Side-chain edits in a minibinder against an archaeal NusA protein

The target was the probable transcription termination protein NusA from Candidatus Thermoplasmatota, possibly a single domain of it. The binder was a helical miniprotein of 83 residues. All structures and binding effects described here were predicted by computation, and none was measured.

Target sequence: MADIRFNEETLRYVSLFQRVTRSTVKDCLDTPEGIIFVVSQGEGGKAIGRGGKNVSRLKDTLNKDVHVIEYSPIPEQFLRNIFRSYKIKSVEIEKMEKGMHATVSVDAVQKGMAIGRDARNLRIAQELMSRHHKIDSVSIA

Starting design: EEEEEEELEEKVKELEKEIEEFFKEIRKKTKDKELADQLKNIIKTQLRYYARRKSRNISSEEVVEEWKKFWKKLKSVVKELLQ

Predicted structure:
């Protein structure tokens, strides 16, 4: 469970986030790059607030960066939401011998940043996809 | 193997029922009903993720035992947040 960021503190983050944003939170991960909140589809703008004011208030209160990801019931769209900071060329999901695998194709120059140091961003994406879509394997192409 | 997966699923459903019953009582008392529903759903998601991942390495009985210890801690925080 060392890489899974769910504990008592996670519940406290959700409580604060909901109070500040009034958004519906579906998941929360505490990561080295900050706290990731997964909100209901269509609520990303509400969660961020006009001019980013909600995220800024949360960042100041928690003394951590805050990231908002919109949930999607469509796995391909959820991956696009997770990797929205990059230029996504395609998302391919296929059944493999070990289970479901998703390949996210990005611009070649962004591949290293999309994977992240020590594959951190990739592992976060795999955790979210595993939790919400039962897709345990994700790669960046 | 199929019989053990079915046994785990039955145990997970029992744990989910415990979560549902706890939040049903909390929801009656709290004015933060939206937060109660969100915390419930998040915890149920974590239970299923945990059980699926851990069942590859430990028995169904060990999964249940470890979850119940963790759940006891989560209940205390939920009560604090929703009082």

The site comprised the target's Phe6 and Asn7, a helix running through Glu8, Leu11, Val14 and Arg19, a loop and strand from Ser23 to Asp27, and a polar patch between Glu127 and Asp136. The binder faced it with its second and third helices. Each mutant was made from, and compared with, the best design up to that point, called the working design.

(1) F70I, when placed in the working design, left predicted binding where it was. The binder's Phe70, in the third helix, had rested on the target's Phe6 and Asn7, whereas isoleucine made no lasting contact. The ring therefore seemed dispensable, although replacing it brought no advantage and the starting design was retained.

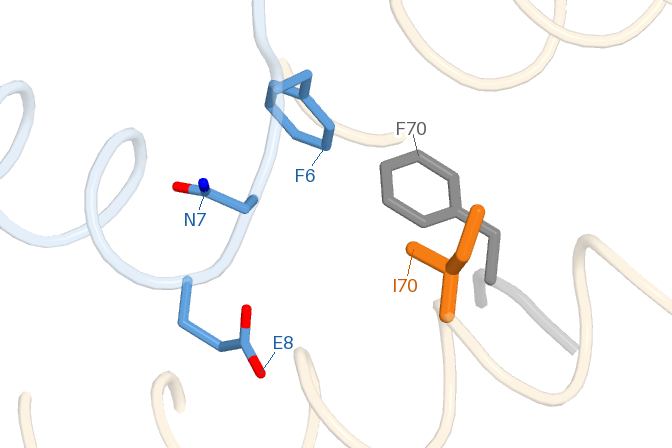
The F70I edit beside the target's Phe6, Asn7 and Glu8, with the old side chain in gray, the new one in orange and target residues in blue. Dashes in these pictures mark polar contacts in a single prediction; the description keeps to bonds found in a majority of the models.

(2) With Y50F/E80D/L81H in place, the binder appeared in the model to match the working design, which was kept. In the third helix, Asp80 lost the salt bridge to the target's Arg12, while His81 stayed against the target's Leu11 and Ser15 and hydrogen-bonded to the serine. In the second, Phe50 newly reached the target's Ile4. Gains and losses may have cancelled.

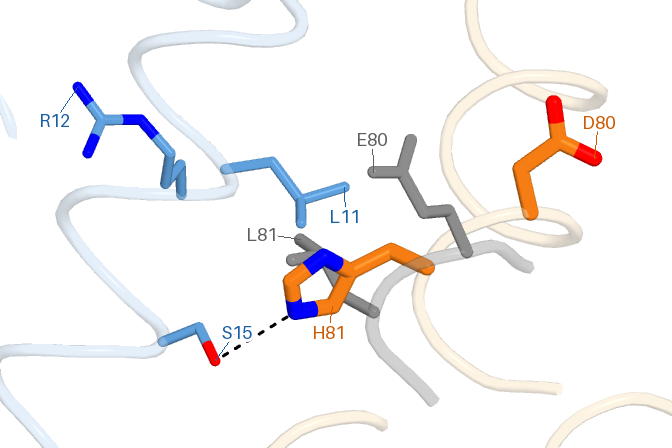
L81H and E80D with the target's Leu11, Arg12 and Ser15.

(3) By the model's reckoning, the I43S/Y49L/L81P mutant was a far weaker binder than the working design. In the second helix, Ser43 gave up the target's Leu11, and Leu49 kept Arg131 but lost Glu127 and Ser130. Pro81 withdrew from the target's Leu11 and Arg12. Reduced burial of Leu11 and proline's poor fit in a helix were both plausible causes, but could not be separated.

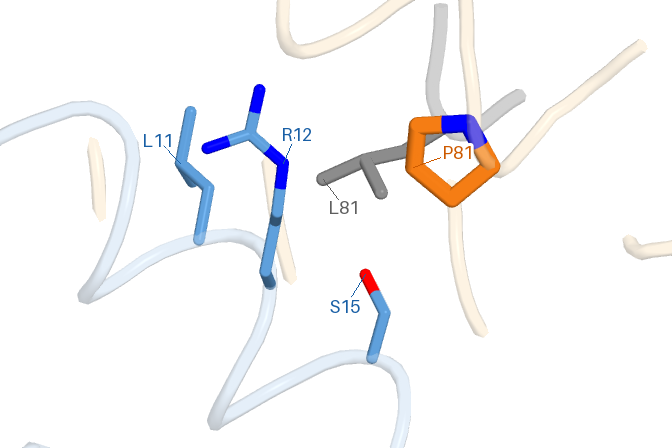
L81P with the target's Leu11, Arg12 and Ser15.

(4) Carrying R56W/K73V/E80Q, the modelled complex appeared less stable than that of the working design. Val73 still touched the target's Glu8, though without lysine's complementary charge, and Gln80 reduced the salt bridge with Arg12 to a hydrogen bond. Trp56, in the second helix, lost the target's Asp136, as did the binder's unedited Arg52. The combined loss of charge pairing probably mattered.

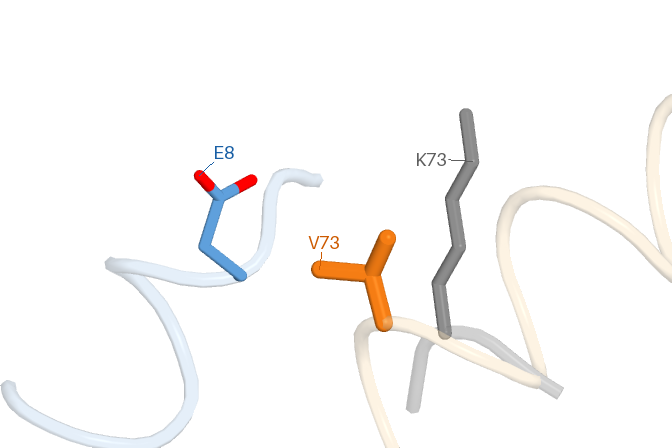
K73V beside the target's Glu8.

(5) L35I, introduced into the working design, made no appreciable difference to predicted binding and was not adopted. The binder's Leu35, early in the second helix, had touched only the target's Ser15, while isoleucine also reached Gln18 and Arg19. Extra contact with this polar edge apparently added little.

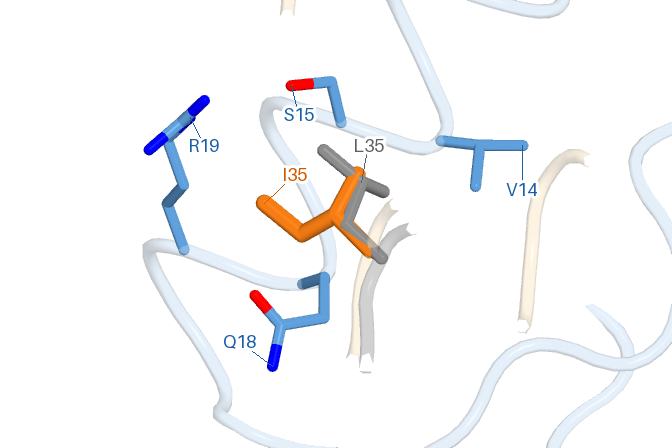
L35I with the target's Val14, Ser15, Gln18 and Arg19.

(6) With L35Q in place, the binder was predicted to match the working design, which again stood. The glutamine amide suited its polar surroundings, hydrogen-bonding to the target's Ser15, Gln18 and Arg19 where leucine had simply leaned on Ser15. Such exposed bonds compete with water, and the binder's Leu39 also lost the target's Val14, which may explain the absence of a gain.

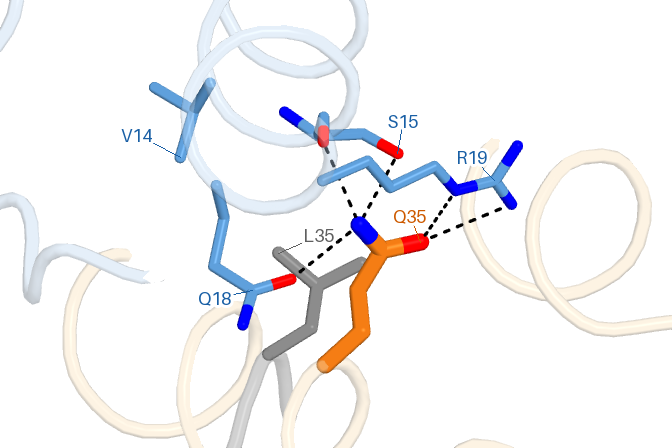
L35Q with the target's Val14, Ser15, Gln18 and Arg19.

(7) The model reckoned the I42W mutant a far weaker binder than the working design. The binder's Ile42, midway along the second helix, had nestled among the target's Phe6, Val14, Val25, Lys26 and Asp27. Tryptophan reached toward Thr10 and Leu11 but left Val25 and Lys26. This single edit suggested a pocket shaped for a compact side chain, which the large indole fitted poorly.

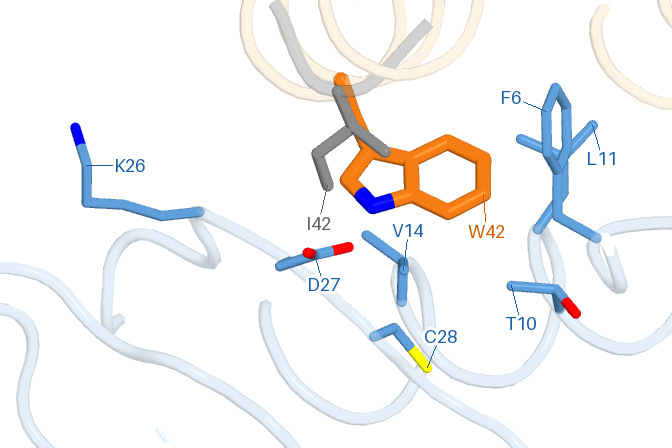
I42W among the target's Phe6, Thr10, Leu11, Val14, Lys26 and Asp27.

(8) Carrying L35T, the complex was computed to be less stable than that of the working design. Threonine touched the target's Ser15 as leucine had, and the binder's Gln38 even gained hydrogen bonds to the target's Gln18 and Ser23. The contacts did not explain the decline. Since isoleucine and glutamine were tolerated, threonine may simply have been too small.

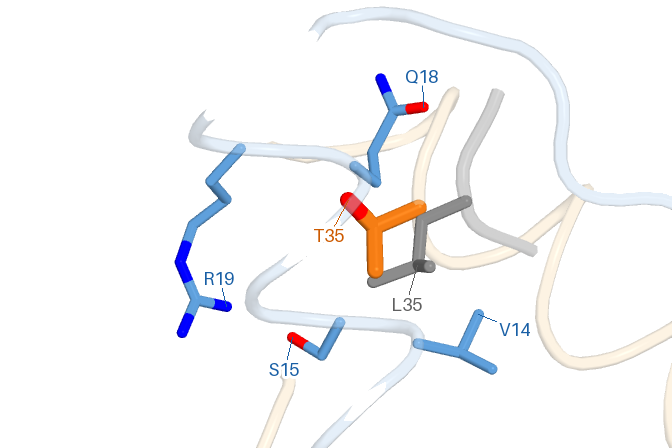
L35T with the target's Val14, Ser15, Gln18 and Arg19.

(9) Q46K/K54D/F70E, when placed in the working design, left predicted binding about level and was not carried forward. Lys46, in the second helix, kept glutamine's contact with the target's Phe6 and added a hydrogen bond to its backbone, but lay near the like-charged Arg131. Glu70 gave up the phenylalanine's packing and approached the target's Glu8, another like charge. Position 54 stayed clear of the target. The new bond may have offset modest repulsion.

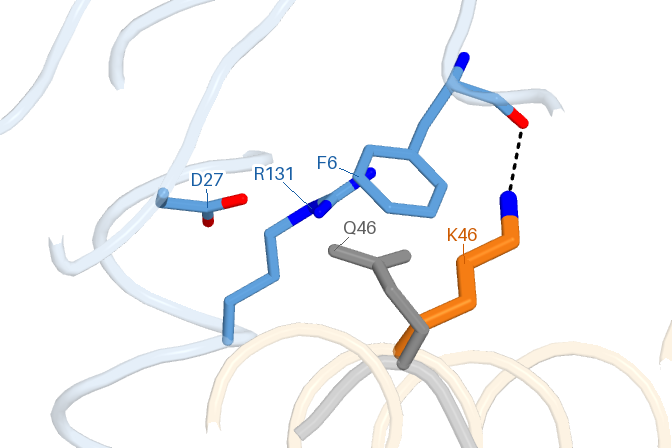
Q46K with the target's Phe6, Asp27 and Arg131.

(10) With I42L/E80Y/L81N in place, the binder was predicted to underperform the working design by a wide margin. Leu42, like tryptophan before it, lost the target's Val25 and Lys26. Tyr80 abandoned the salt bridge to Arg12, and Asn81 left Leu11 and only grazed Arg12 and Ser15. Both helices thus loosened their hold, so the decline could not be assigned to leucine alone.

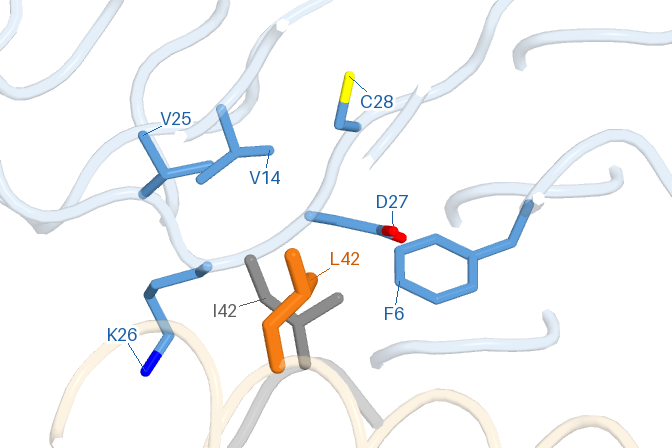
I42L among the target's Phe6, Val14, Val25, Lys26 and Asp27.

(11) By the model's reckoning, the L35A/I42R/Y50F mutant bound far more weakly than the working design. Ala35 lost the target's Ser15, and Phe50, like the tyrosine it replaced, made no lasting contact. Arg42 formed a salt bridge with the target's Asp27 and a hydrogen bond to the Lys26 backbone, but left Phe6 and Val25. Polar bonds were probably a poor exchange for nonpolar packing, though the shortened residue 35 may have contributed.

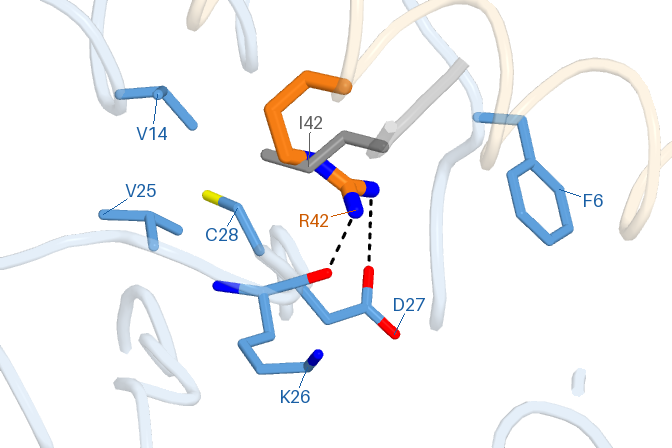
I42R among the target's Phe6, Val14, Val25, Lys26 and Asp27.

(12) Carrying E6R, the modelled complex appeared more stable than that of the working design, and this mutant took its place. The binder's residue 6, in the first helix, had no lasting contact with the target before or after. Elsewhere, the binder's Arg52 gained the target's Lys134, while its Leu74 lost the target's Phe6. These shifts did not explain the improvement. Relief of charge repulsion within the glutamate-rich first helix was one possibility.

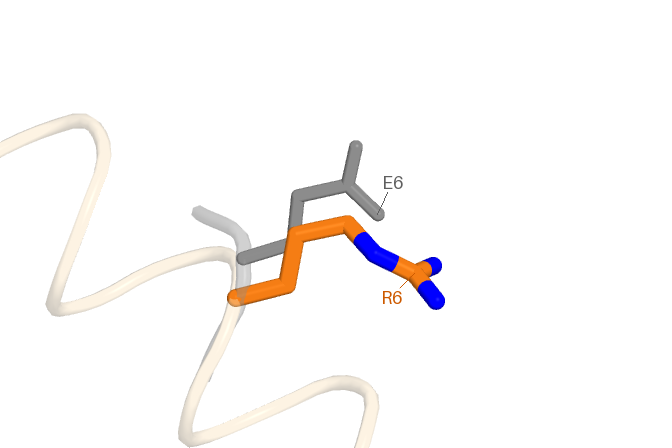
E6R, with no target residue near enough to be drawn.

(13) L39I/Y49F/V77P, when placed in the new working design, shifted predicted binding unfavorably. Ile39, in the second helix, kept the target's Leu11 but lost Val14, and Phe49, lacking the hydroxyl, no longer reached Glu127. Pro77 retained the target's Glu8 but left Leu11 and Arg12, and may have disturbed the third helix. Any of these could have contributed.

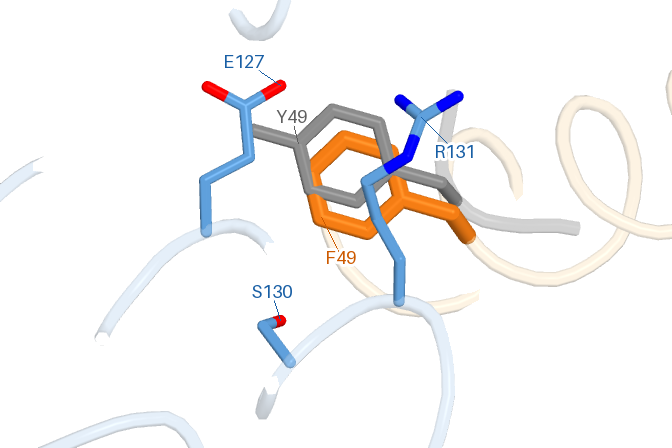
Y49F with the target's Glu127, Ser130 and Arg131.

(14) With E34K/Y49F/F70Y in place, the binder appeared in the model to underperform the working design. Lys34, in the second helix, broke the salt bridge that glutamate had made with the target's Arg22. Phe49 moved from the target's Glu127 and Ser130 toward His132. Tyr70 added hydrogen bonds to the backbone of the target's Phe6 and Asn7, but these apparently did not compensate.

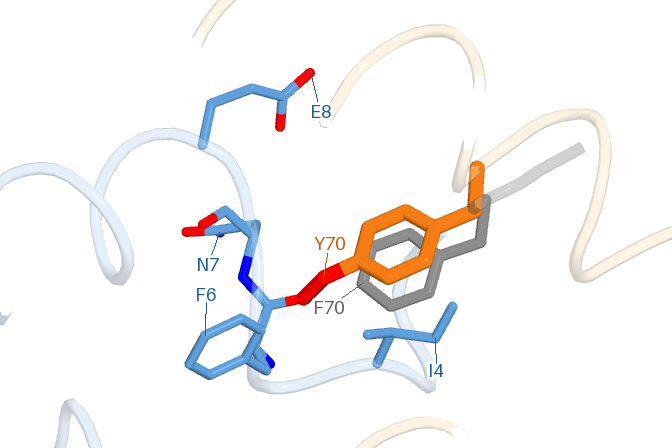
F70Y with the target's Ile4, Phe6, Asn7 and Glu8.

(15) By the model's reckoning, the D32N/Q38I/Q46Y mutant was a stronger binder than the working design, and it became the new one, with E6R retained. Asn32, in the loop before the second helix, hydrogen-bonded to the target's Gln18, which aspartate had only brushed. Ile38 traded a hydrogen bond to the target's Val25 backbone for packing against that residue, while keeping Thr24. Tyr46 stayed on the target's Phe6 and lay against Arg131 instead of hydrogen-bonding to it. Greater nonpolar burial on either side of the binder's Ile42 was a plausible reason, although no edit was tested alone.

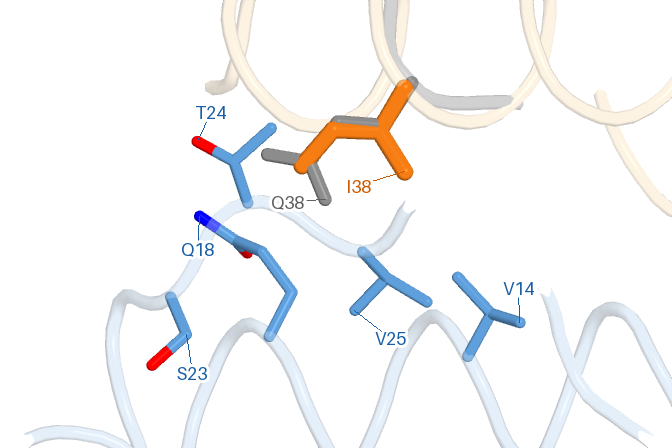
Q38I with the target's Val14, Gln18, Ser23, Thr24 and Val25.

(16) Carrying E80D, the predicted complex appeared as stable as that of the working design, which was kept. The shorter aspartate preserved the salt bridge to the target's Arg12 this time, while the binder's Arg53 lost a hydrogen bond to the target's Ser130. The exact length of this acidic side chain seemed unimportant.

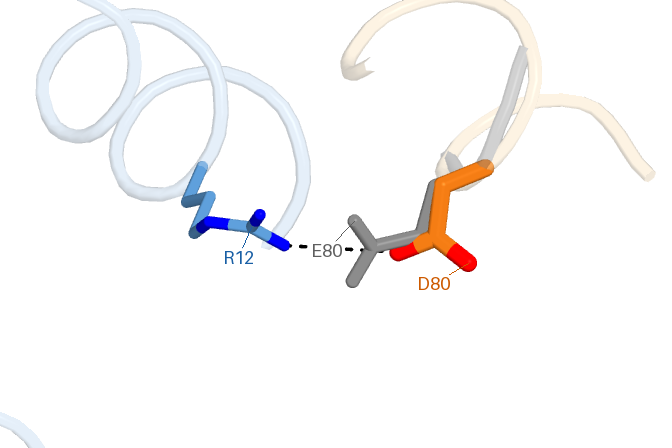
E80D beside the target's Arg12.

(17) L35R/R53A/F70M, when placed in the working design, moved predicted binding in the unfavorable direction. Arg35 hydrogen-bonded to the target's Gln18 but brought a positive charge near Arg22. Ala53, in the second helix, surrendered a hydrogen bond to the target's Ser130 and a salt bridge to Asp136, and Met70 only skimmed Phe6. Since position 70 had tolerated lost packing before, the charge changes were the likelier causes.

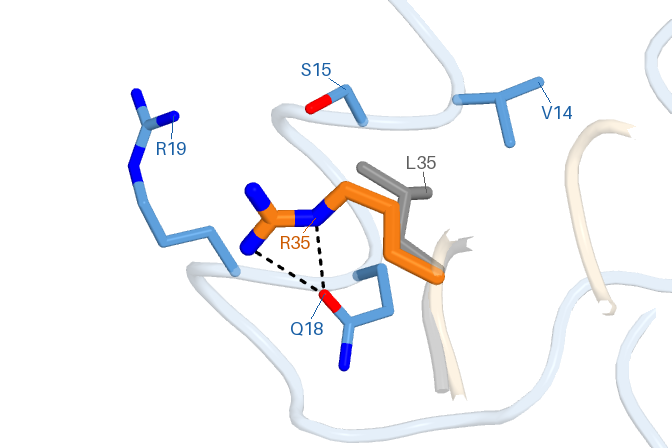
L35R with the target's Val14, Ser15, Gln18 and Arg19.

(18) With T45V/R52K/F70Y in place, the binder was predicted to underperform the working design. Val45, in the second helix, settled more firmly than threonine against the target's Arg131 and His132, and Tyr70 again bonded to the backbone of Phe6 and Asn7. Lys52, however, kept only a hydrogen bond to the target's Ser130, losing that residue's backbone, Lys134 and Asp136. Lysine probably could not reproduce the spread of interactions made by arginine's broad guanidinium group, though the edit was not isolated.

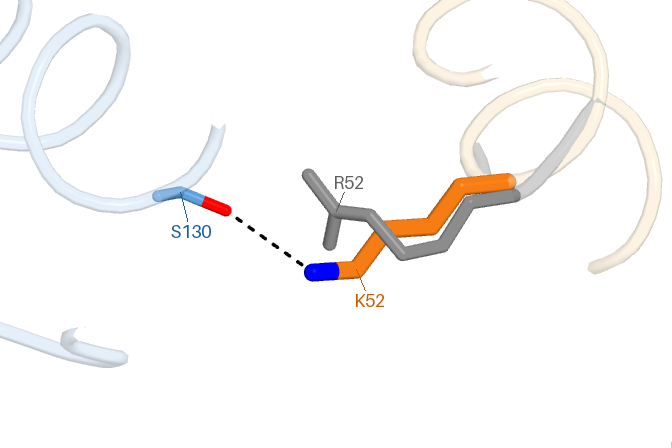
R52K beside the target's Ser130, with the old binder laid onto the new pose.

The best design overall was mutant 15, which carried E6R/D32N/Q38I/Q46Y. It was predicted to bind far better than the starting design, with a confidently modelled interface.

Final design: EEEEERELEEKVKELEKEIEEFFKEIRKKTKNKELADILKNIIKTYLRYYARRKSRNISSEEVVEEWKKFWKKLKSVVKELLQ

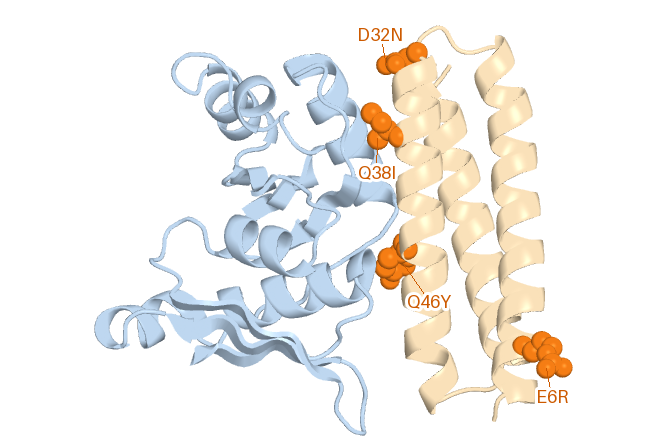
The whole final complex, with the target in pale blue, the binder in pale orange and side chains that differ from the start as orange spheres.

The predictions favored a nonpolar centre built on the binder's Ile42, seated among the target's Phe6, Val14 and Val25. Every mutant replacing it fared far worse, although only tryptophan was tested alone. Around it, the binder's Leu39, Ile43, Leu74 and Leu81 covered the target's Leu11, with Val77 alongside. Isoleucine at 38 and tyrosine at 46 extended this centre, and were favored as a set with asparagine at 32. At the target's polar patch, the preferred designs kept Tyr49 against Glu127 and Arg131, and arginines at 52, 53 and 56 toward Ser130 and Asp136, though this evidence came from combined edits. Arginine at the binder's position 6 helped for reasons the contacts did not reveal.

The edges were more permissive: position 35 accepted leucine, isoleucine or glutamine, position 70 needed no ring, and either acid served at 80. The predictions argued against a bulky or charged residue at 42 and a small one at 35. More tentatively, they disfavored proline in the third helix, positive charge near the target's Arg22, and the loss of basic partners for its Asp136.